A methionine on one of the target's helices lay at the heart of this binding site, a flexible, oily side chain with charged glutamates nearby. The target was phage antitermination protein Q from Vibrionaceae, possibly a single domain of it, and the binder was a 64-residue, three-helix miniprotein. All structures and binding outcomes here were computational predictions, and none was measured.

Target sequence: MATPRKELDTLMEMWARWVHLGGVLPSSASLMEVMIANKGVMCFGSGGKKSPVVDSVEARIESALMALAEKKPVVAKVVRIHYGAIRLKGVAPEADQATIAHAMGVSLRTYRRYLAQGRDHINHSLGR

Starting binder: SLAKAAVDWYEEDYGDRGLKILLVPINILIRDAEKKGEKGKKLLEFGKEMKKIVEERIKELKSQ

The predicted pose of the binder on its target:
């Protein structure tokens, strides 16, 4: 129970950092490689480095949250706030769940339910 | 629209530094929605609208 959740939490923390830095630190490609691809084909770039930002786990998590937001935008927002990808105004970065839920206008039980729903959605999207 | 609200929310929190990178996950969403056929039609429309808005806002930022 705790181990599968800890694995997802690690991925979500990686994703939140990726979002916070504007996606310039992808797991599979550098900003320089993206800039080179935009200027055309270079011989030295043809090796096993065909994994653009599109294939990174961080980009997949973001895509899953975008898809979730189409149907359940508040659930997606809870996930982003919980893992620190975005900040809620007037709430400290280290605030506990009760404080975050209160600031969002939902009960702590609802906040936790939304968080569980979001985690399930992301796990499903990642094939987990 | 939900797409406009979603992009507004991104821009408010991320500013212009991350707006361009949003196209990567949006393109993944669109590709995945296309594979679902009719079941993914609403999601596809949502993704395409987000893409249009993001591209327009990137152009606006560069013209400022």
């Amino acid at each position: 129970m705790a181990t599968p959740r800890k694995e997802l939490d690690t991925l979500m923390e990686m994703w939140a950092r990726w979002v916070h830095l504007g996606g310039v630190l992808p797991s599979s490609a550098s900003l320089m490689e993206v800039m080179i691809a935009n200027k055309g084909v270079m011989c030295f770039g043809s090796g096993g480095k065909k994994s653009p930002v599109v294939d990174s786990v961080e980009a997949r998590i973001e895509s899953a949250l975008m898809a979730l937001a189409e149907k359940k935008p508040v659930v997606a927002k809870v996930v982003r706030i919980h893992y620190g990808a975005i900040r809620l105004k007037g709430v400290a970065p280290e605030a506990d769940q009760a404080t975050i839920a209160h600031a969002m206008g939902v009960s702590l039980r609802t906040y936790r339910r939304y968080l569980a729903q979001g985690r399930d959605h992301i796990n499903h999207s990642l094939g987990r | 629209s939900l797409a406009k609200a979603a992009v507004d929310w991104y821009e408010e929190d991320y500013g212009d530094r991350g707006l361009k990178i949003l196209l990567v996950p949006i393109n993944i969403l669109i590709r995945d929605a296309e594979k679902k056929g009719e079941k993914g039609k609403k999601l596809l429309e949502f993704g395409k609208e987000m893409k249009k808005i993001v591209e327009e806002r990137i152009k606006e930022l560069k013209s400022q």

That methionine was the target's M66. The binder's second helix lay across it and the neighboring stretch from A59 to A67, while the first helix reached toward the target's R80 and I86, and the third toward E70. Each candidate made a single change to the current lead, initially the starting binder, and was compared with that lead.

## Candidate 1: I28E

The binder's I28, in helix 2, rested against the target's A59, R60 and S63. Replacing it with glutamate was disfavored by the calculation, and the lead stood. No reliable bound arrangement emerged. Although glutamate might have paired with R60, it probably cost more to lose a nonpolar surface and partly bury a charge.

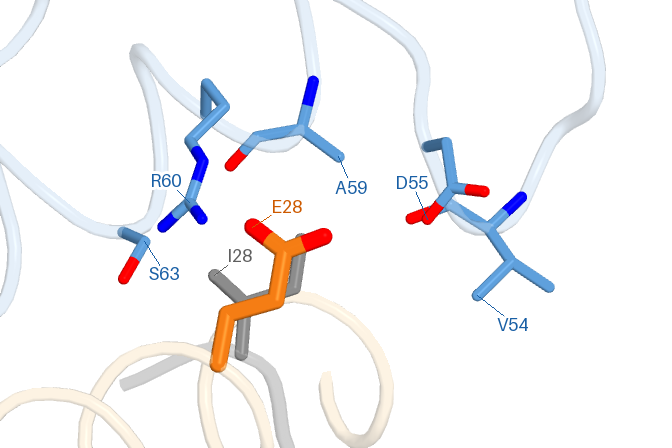
I28E beside target A59, R60 and S63, with the old side chain gray, the new one orange and target residues blue. The close-ups each come from a single predicted structure, whose polar contacts are dashed; only those that persist from model to model count as bonds in the text.

## Candidate 2: P25T

Binder P25, also in helix 2, touched the target's W18, E62, S63 and M66, and its backbone hydrogen-bonded to S63. The calculation was indifferent to threonine here, so proline stayed. T25 met A59, E62 and S63, while the binder's Y10 lost its packing against M66 and R80. Another compact residue could apparently serve, despite the rearranged contacts.

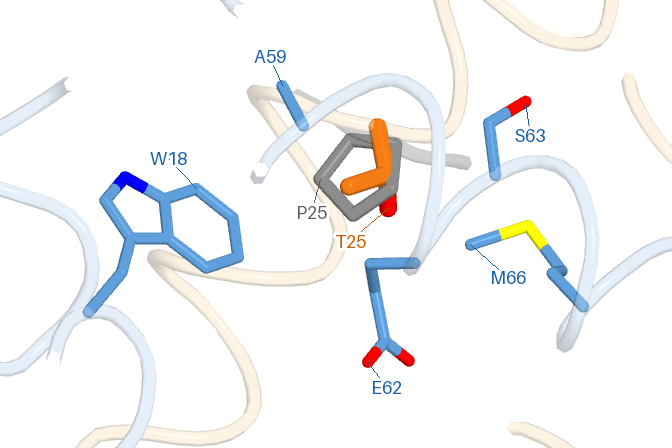
P25T with target W18, A59, E62, S63 and M66.

## Candidate 3: L29Y

One turn along helix 2, binder L29 lay on the target's M66 and A67, with a backbone hydrogen bond to S63. Tyrosine was strongly disfavored by the calculation and was dropped. The binder could no longer be placed with confidence, suggesting that a long, rigid ring did not fit where the helices met.

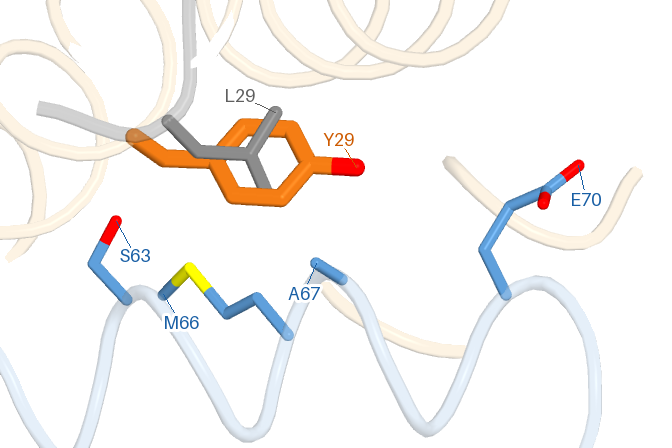
L29Y with target S63, M66, A67 and E70.

## Candidate 4: M50I

From helix 3, the binder's M50 reached the target's M66. Isoleucine was neither favored nor disfavored, leaving the lead unchanged. The shorter side chain made no consistent contact with the target, so this meeting of methionines seemed to contribute little.

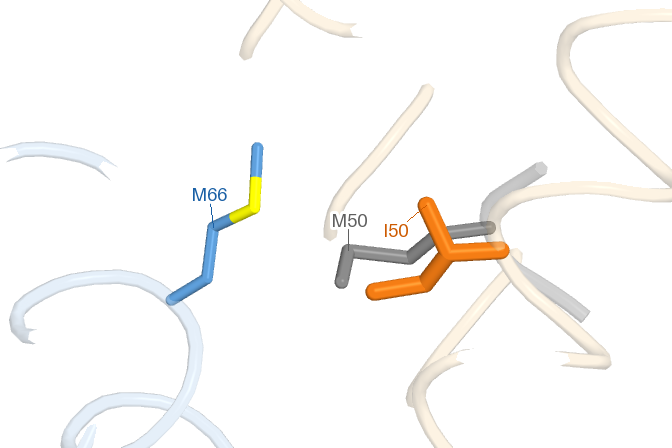
M50I with target M66.

## Candidate 5: F46L

Binder F46, in helix 3, leaned on the target's E70. The calculation favored leucine, and this candidate became the current lead. L46 still touched E70; elsewhere, binder P25 gained contact with A59 and binder M50 lost M66. A smaller side chain may have let the helices settle more comfortably, though the contacts offered no clear explanation.

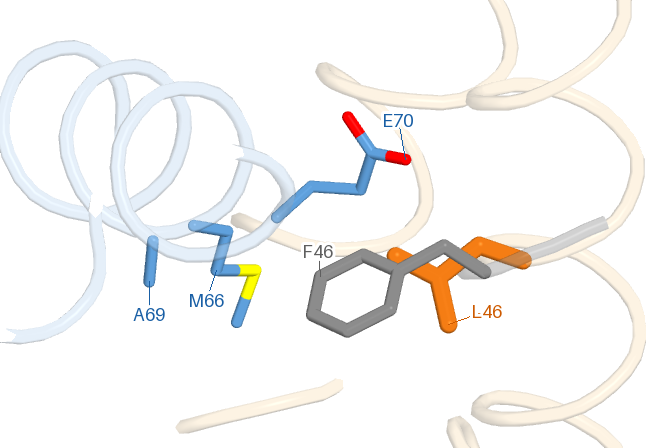
F46L with target M66, A69 and E70.

## Candidate 6: W9F

In the current lead, W9 of binder helix 1 lay against the target's R80. A change to phenylalanine was favored by the calculation and joined F46L in the lead. F9 kept R80 and also reached I86, while binder V24 picked up the target's V54. The smaller ring plausibly fitted better between the arginine and the nonpolar isoleucine.

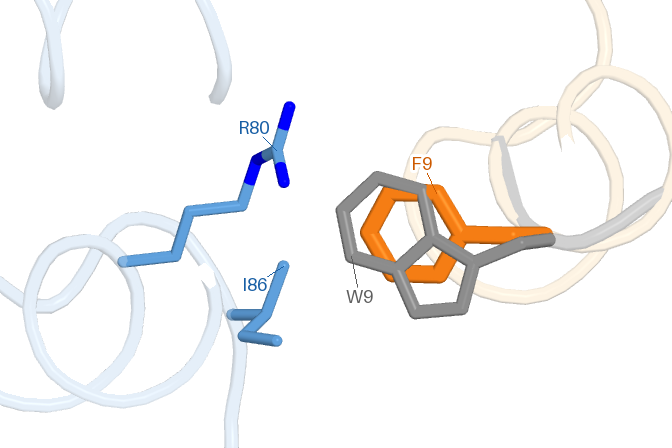
W9F with target R80 and I86, the old binder laid onto the new pose.

## Candidate 7: L43W

The binder's L43, in helix 3, contacted the target's A67 and E70. With tryptophan there, the candidate was heavily disfavored and was set aside. The calculation found no dependable binding pose. Alanine's small side chain lets a partner approach closely, and a bulky indole opposite A67 probably prevented that approach.

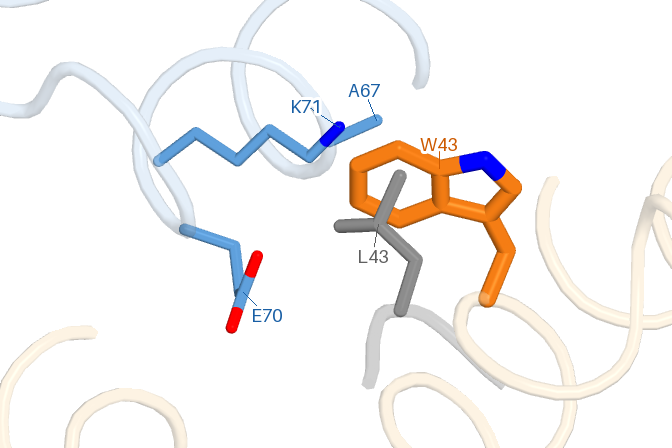
L43W with target A67, E70 and K71.

## Candidate 8: I21P

Binder I21, in helix 2, sat against the target's W18. The calculation strongly disfavored proline, and isoleucine remained. P21 only grazed G22, and the damage spread: binder Y14 lost its hydrogen bond and packing with E62, and binder L22 lost M66. Proline lacks a backbone NH and restricts backbone geometry, so it may have distorted the helix as well as giving up W18.

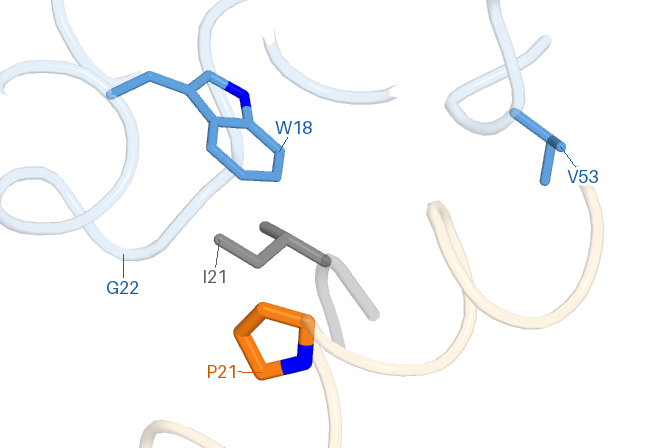
I21P with target W18, G22 and V53.

## Candidate 9: Y10L

In binder helix 1, Y10 hydrogen-bonded to the target's E62 and R80 and lay against both, as well as M66. Leucine was disfavored by a wide margin and was not kept. L10 still touched M66 and R80 but made no hydrogen bonds and lost E62, while binder L22 slipped off M66. Nonpolar contact alone seemed a poor substitute for a ring carrying a hydroxyl to those charged partners.

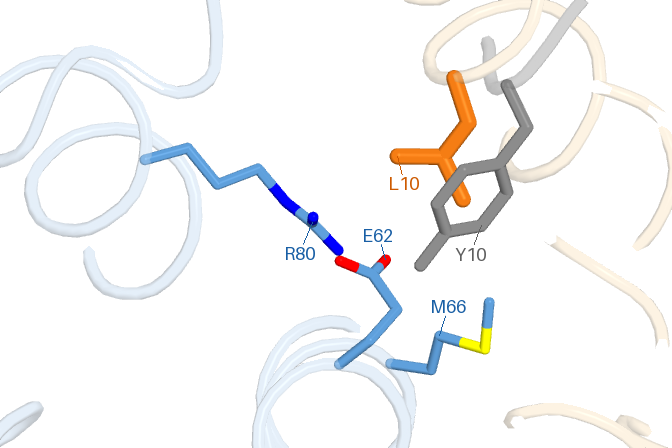
Y10L with target E62, M66 and R80.

## Candidate 10: A6M

Binder A6, a turn earlier in helix 1, had no lasting contact with the target. Methionine was favored by the calculation, giving a new lead that also carried F46L and W9F. M6 reached the target's M66 and binder L2 gained E70, although the binder's V24 lost V54 and its P25 lost W18. The long, flexible side chain probably filled unused space beside M66.

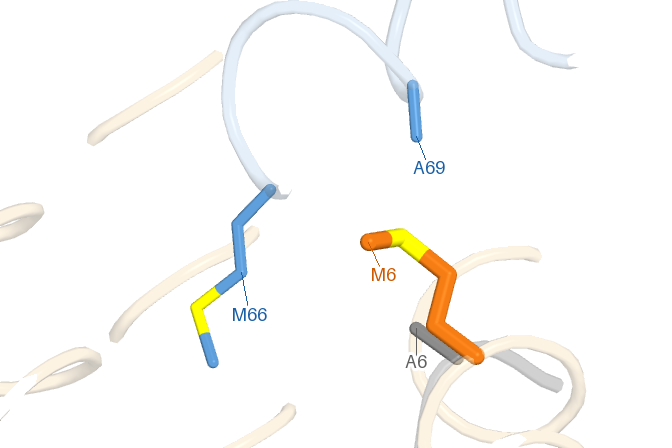
A6M with target M66 and A69.

## Candidate 11: D13N

The binder's D13, in helix 1, only brushed the target's I86. The calculation disfavored its neutral counterpart, asparagine, so aspartate was retained. N13 made fuller contact with I86, but neighboring Y14 lost its hydrogen bonds to the target's E62 and R80 and bonded to the backbone of A85 instead. That exchange likely outweighed the added packing, suggesting that D13 helped indirectly to position Y14.

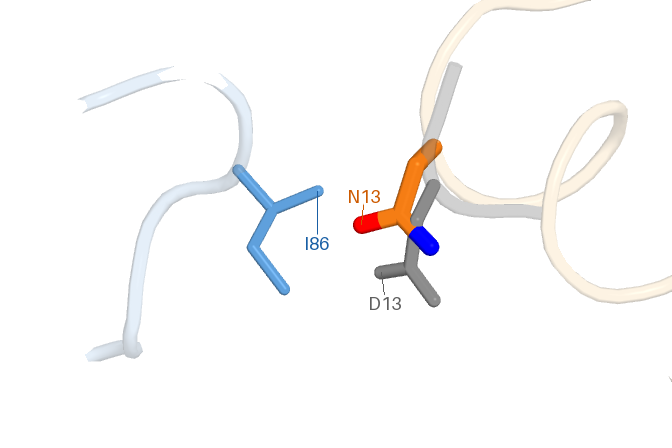
D13N with target I86.

## Candidate 12: I21Q

Binder I21 now touched the target's W18 and G22. Glutamine left the calculated standing about level, and the lead did not change. Q21 kept those contacts, added G23 and hydrogen-bonded to the backbone of W18. Unlike proline, glutamine suits a helix and could still reach W18, which may explain why a polar residue was tolerated.

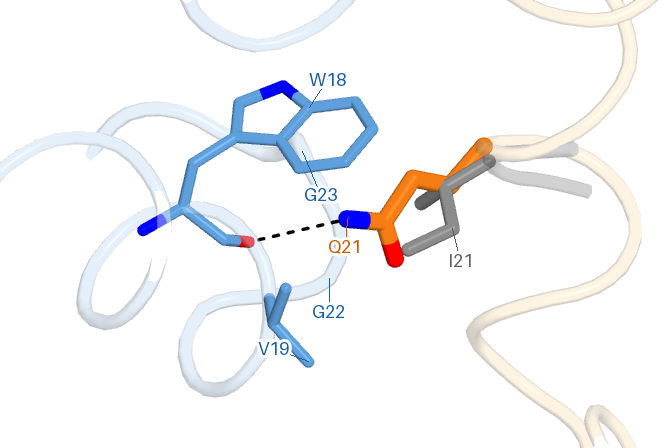
I21Q with target W18, V19, G22 and G23.

## Candidate 13: L2M

Near the start of helix 1, binder L2 rested on the target's E70. The calculation showed no real preference between leucine and methionine, so leucine stayed. M2 touched the same glutamate; farther away, binder R17 gained contacts with V19 and H20, and binder V24 lost A59. Either nonpolar side chain seemed adequate at this edge.

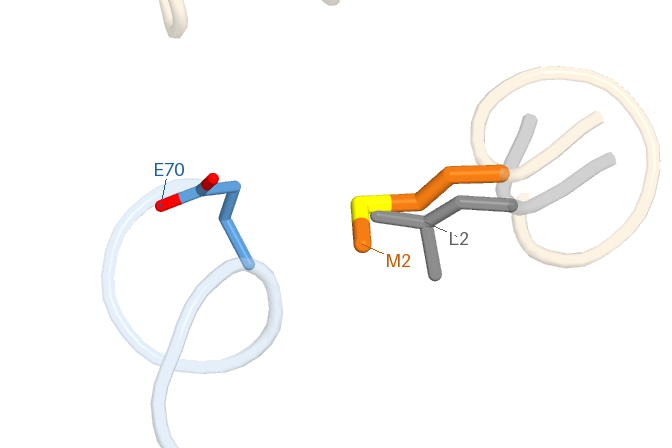
L2M with target E70.

## Candidate 14: R17Y

The binder's R17, in helix 2, lay against G22 in a target loop. Tyrosine came out roughly even and was not adopted. Y17 touched L21 as well as G22, and binder P25 regained W18. Neither the positive charge nor the extra contact appeared to matter much here.

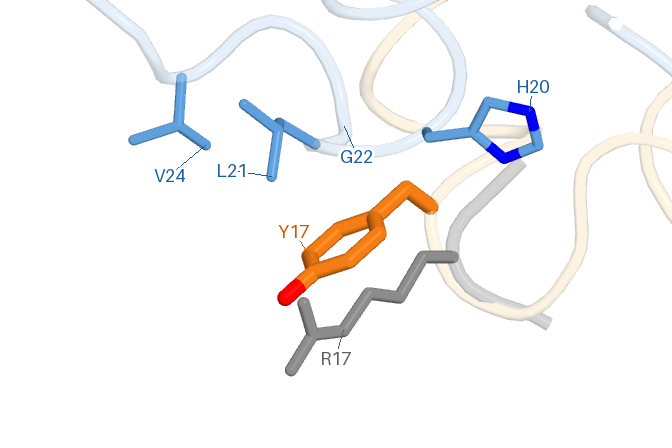
R17Y with target H20, L21, G22 and V24.

## Candidate 15: Y14F

Binder Y14, in helix 1, touched the target's V19, E62 and I86 and hydrogen-bonded to E62 and R80. Phenylalanine, which lacks only the hydroxyl, was strongly disfavored by the calculation, and the lead held. F14 retained just V19, and binder L29 lost M66. So small a change pointed to the hydroxyl as an anchor that also held the ring in place.

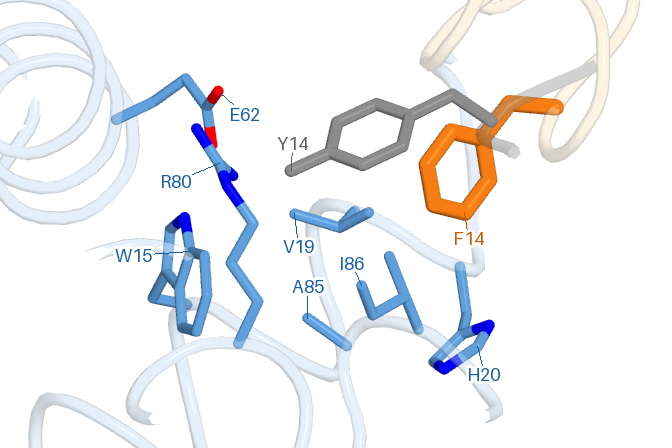
Y14F with target V19, E62, R80 and I86 among the residues drawn.

## Candidate 16: L29Y

The tyrosine change at binder position 29 was tried again, now on the lead carrying A6M, W9F and F46L. L29 still contacted the target's M66 and A67 and hydrogen-bonded through its backbone to S63. Once more the calculation strongly disfavored the change. No trustworthy pose was found, so the intervening changes had apparently made no room for the ring.

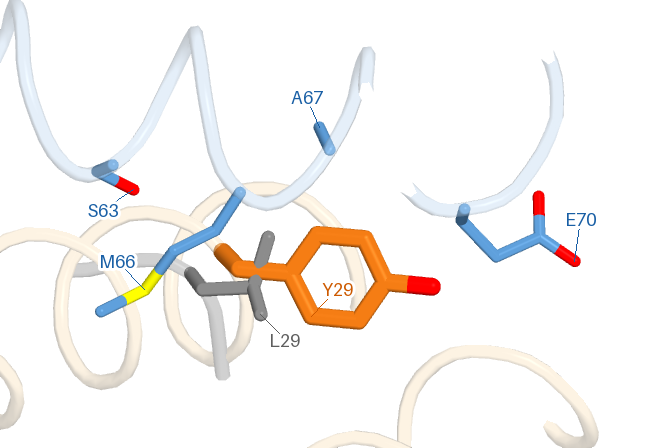
L29Y with target S63, M66, A67 and E70, the variant laid onto the earlier design's pose.

## The resulting design

The best design overall carried A6M, W9F and F46L. The calculation favored it by a large margin over the starting binder, and its interface was predicted with confidence.

Final binder: SLAKAMVDFYEEDYGDRGLKILLVPINILIRDAEKKGEKGKKLLELGKEMKKIVEERIKELKSQ

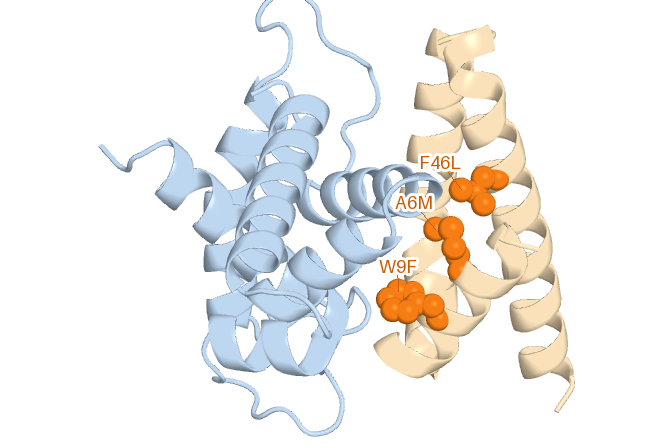
The whole final complex, with the target pale blue, the binder pale orange and the side chains that differ from the start as orange spheres.

## What this target wanted

The predictions favored a nonpolar cover over the target's M66, supplied in the final model by binder M6, Y10, L22, P25, I26, L29 and M50. Lengthening position 6 to methionine helped, whereas the contact from M50 was dispensable. Beside this patch, they favored tyrosines at binder positions 10 and 14, with hydroxyls bonded to the target's E62 and R80, and aspartate over asparagine at 13.

Along the target's A59 to E70 stretch, the calculation preferred medium-sized aliphatic side chains: isoleucine at binder position 28 and leucine at 29, 43 and 46. At 9, phenylalanine suited R80 and I86 better than tryptophan. Binder R31 and D32 formed modelled salt bridges with D55 and R60, though neither was varied. Positions 2, 17, 21 and 25 each tolerated an alternative without a clear gain.

The predictions argued against large rings at binder positions 29 and 43, glutamate at 28, proline at 21, and any change that cost Y10 or Y14 its hydrogen bonds to E62 and R80.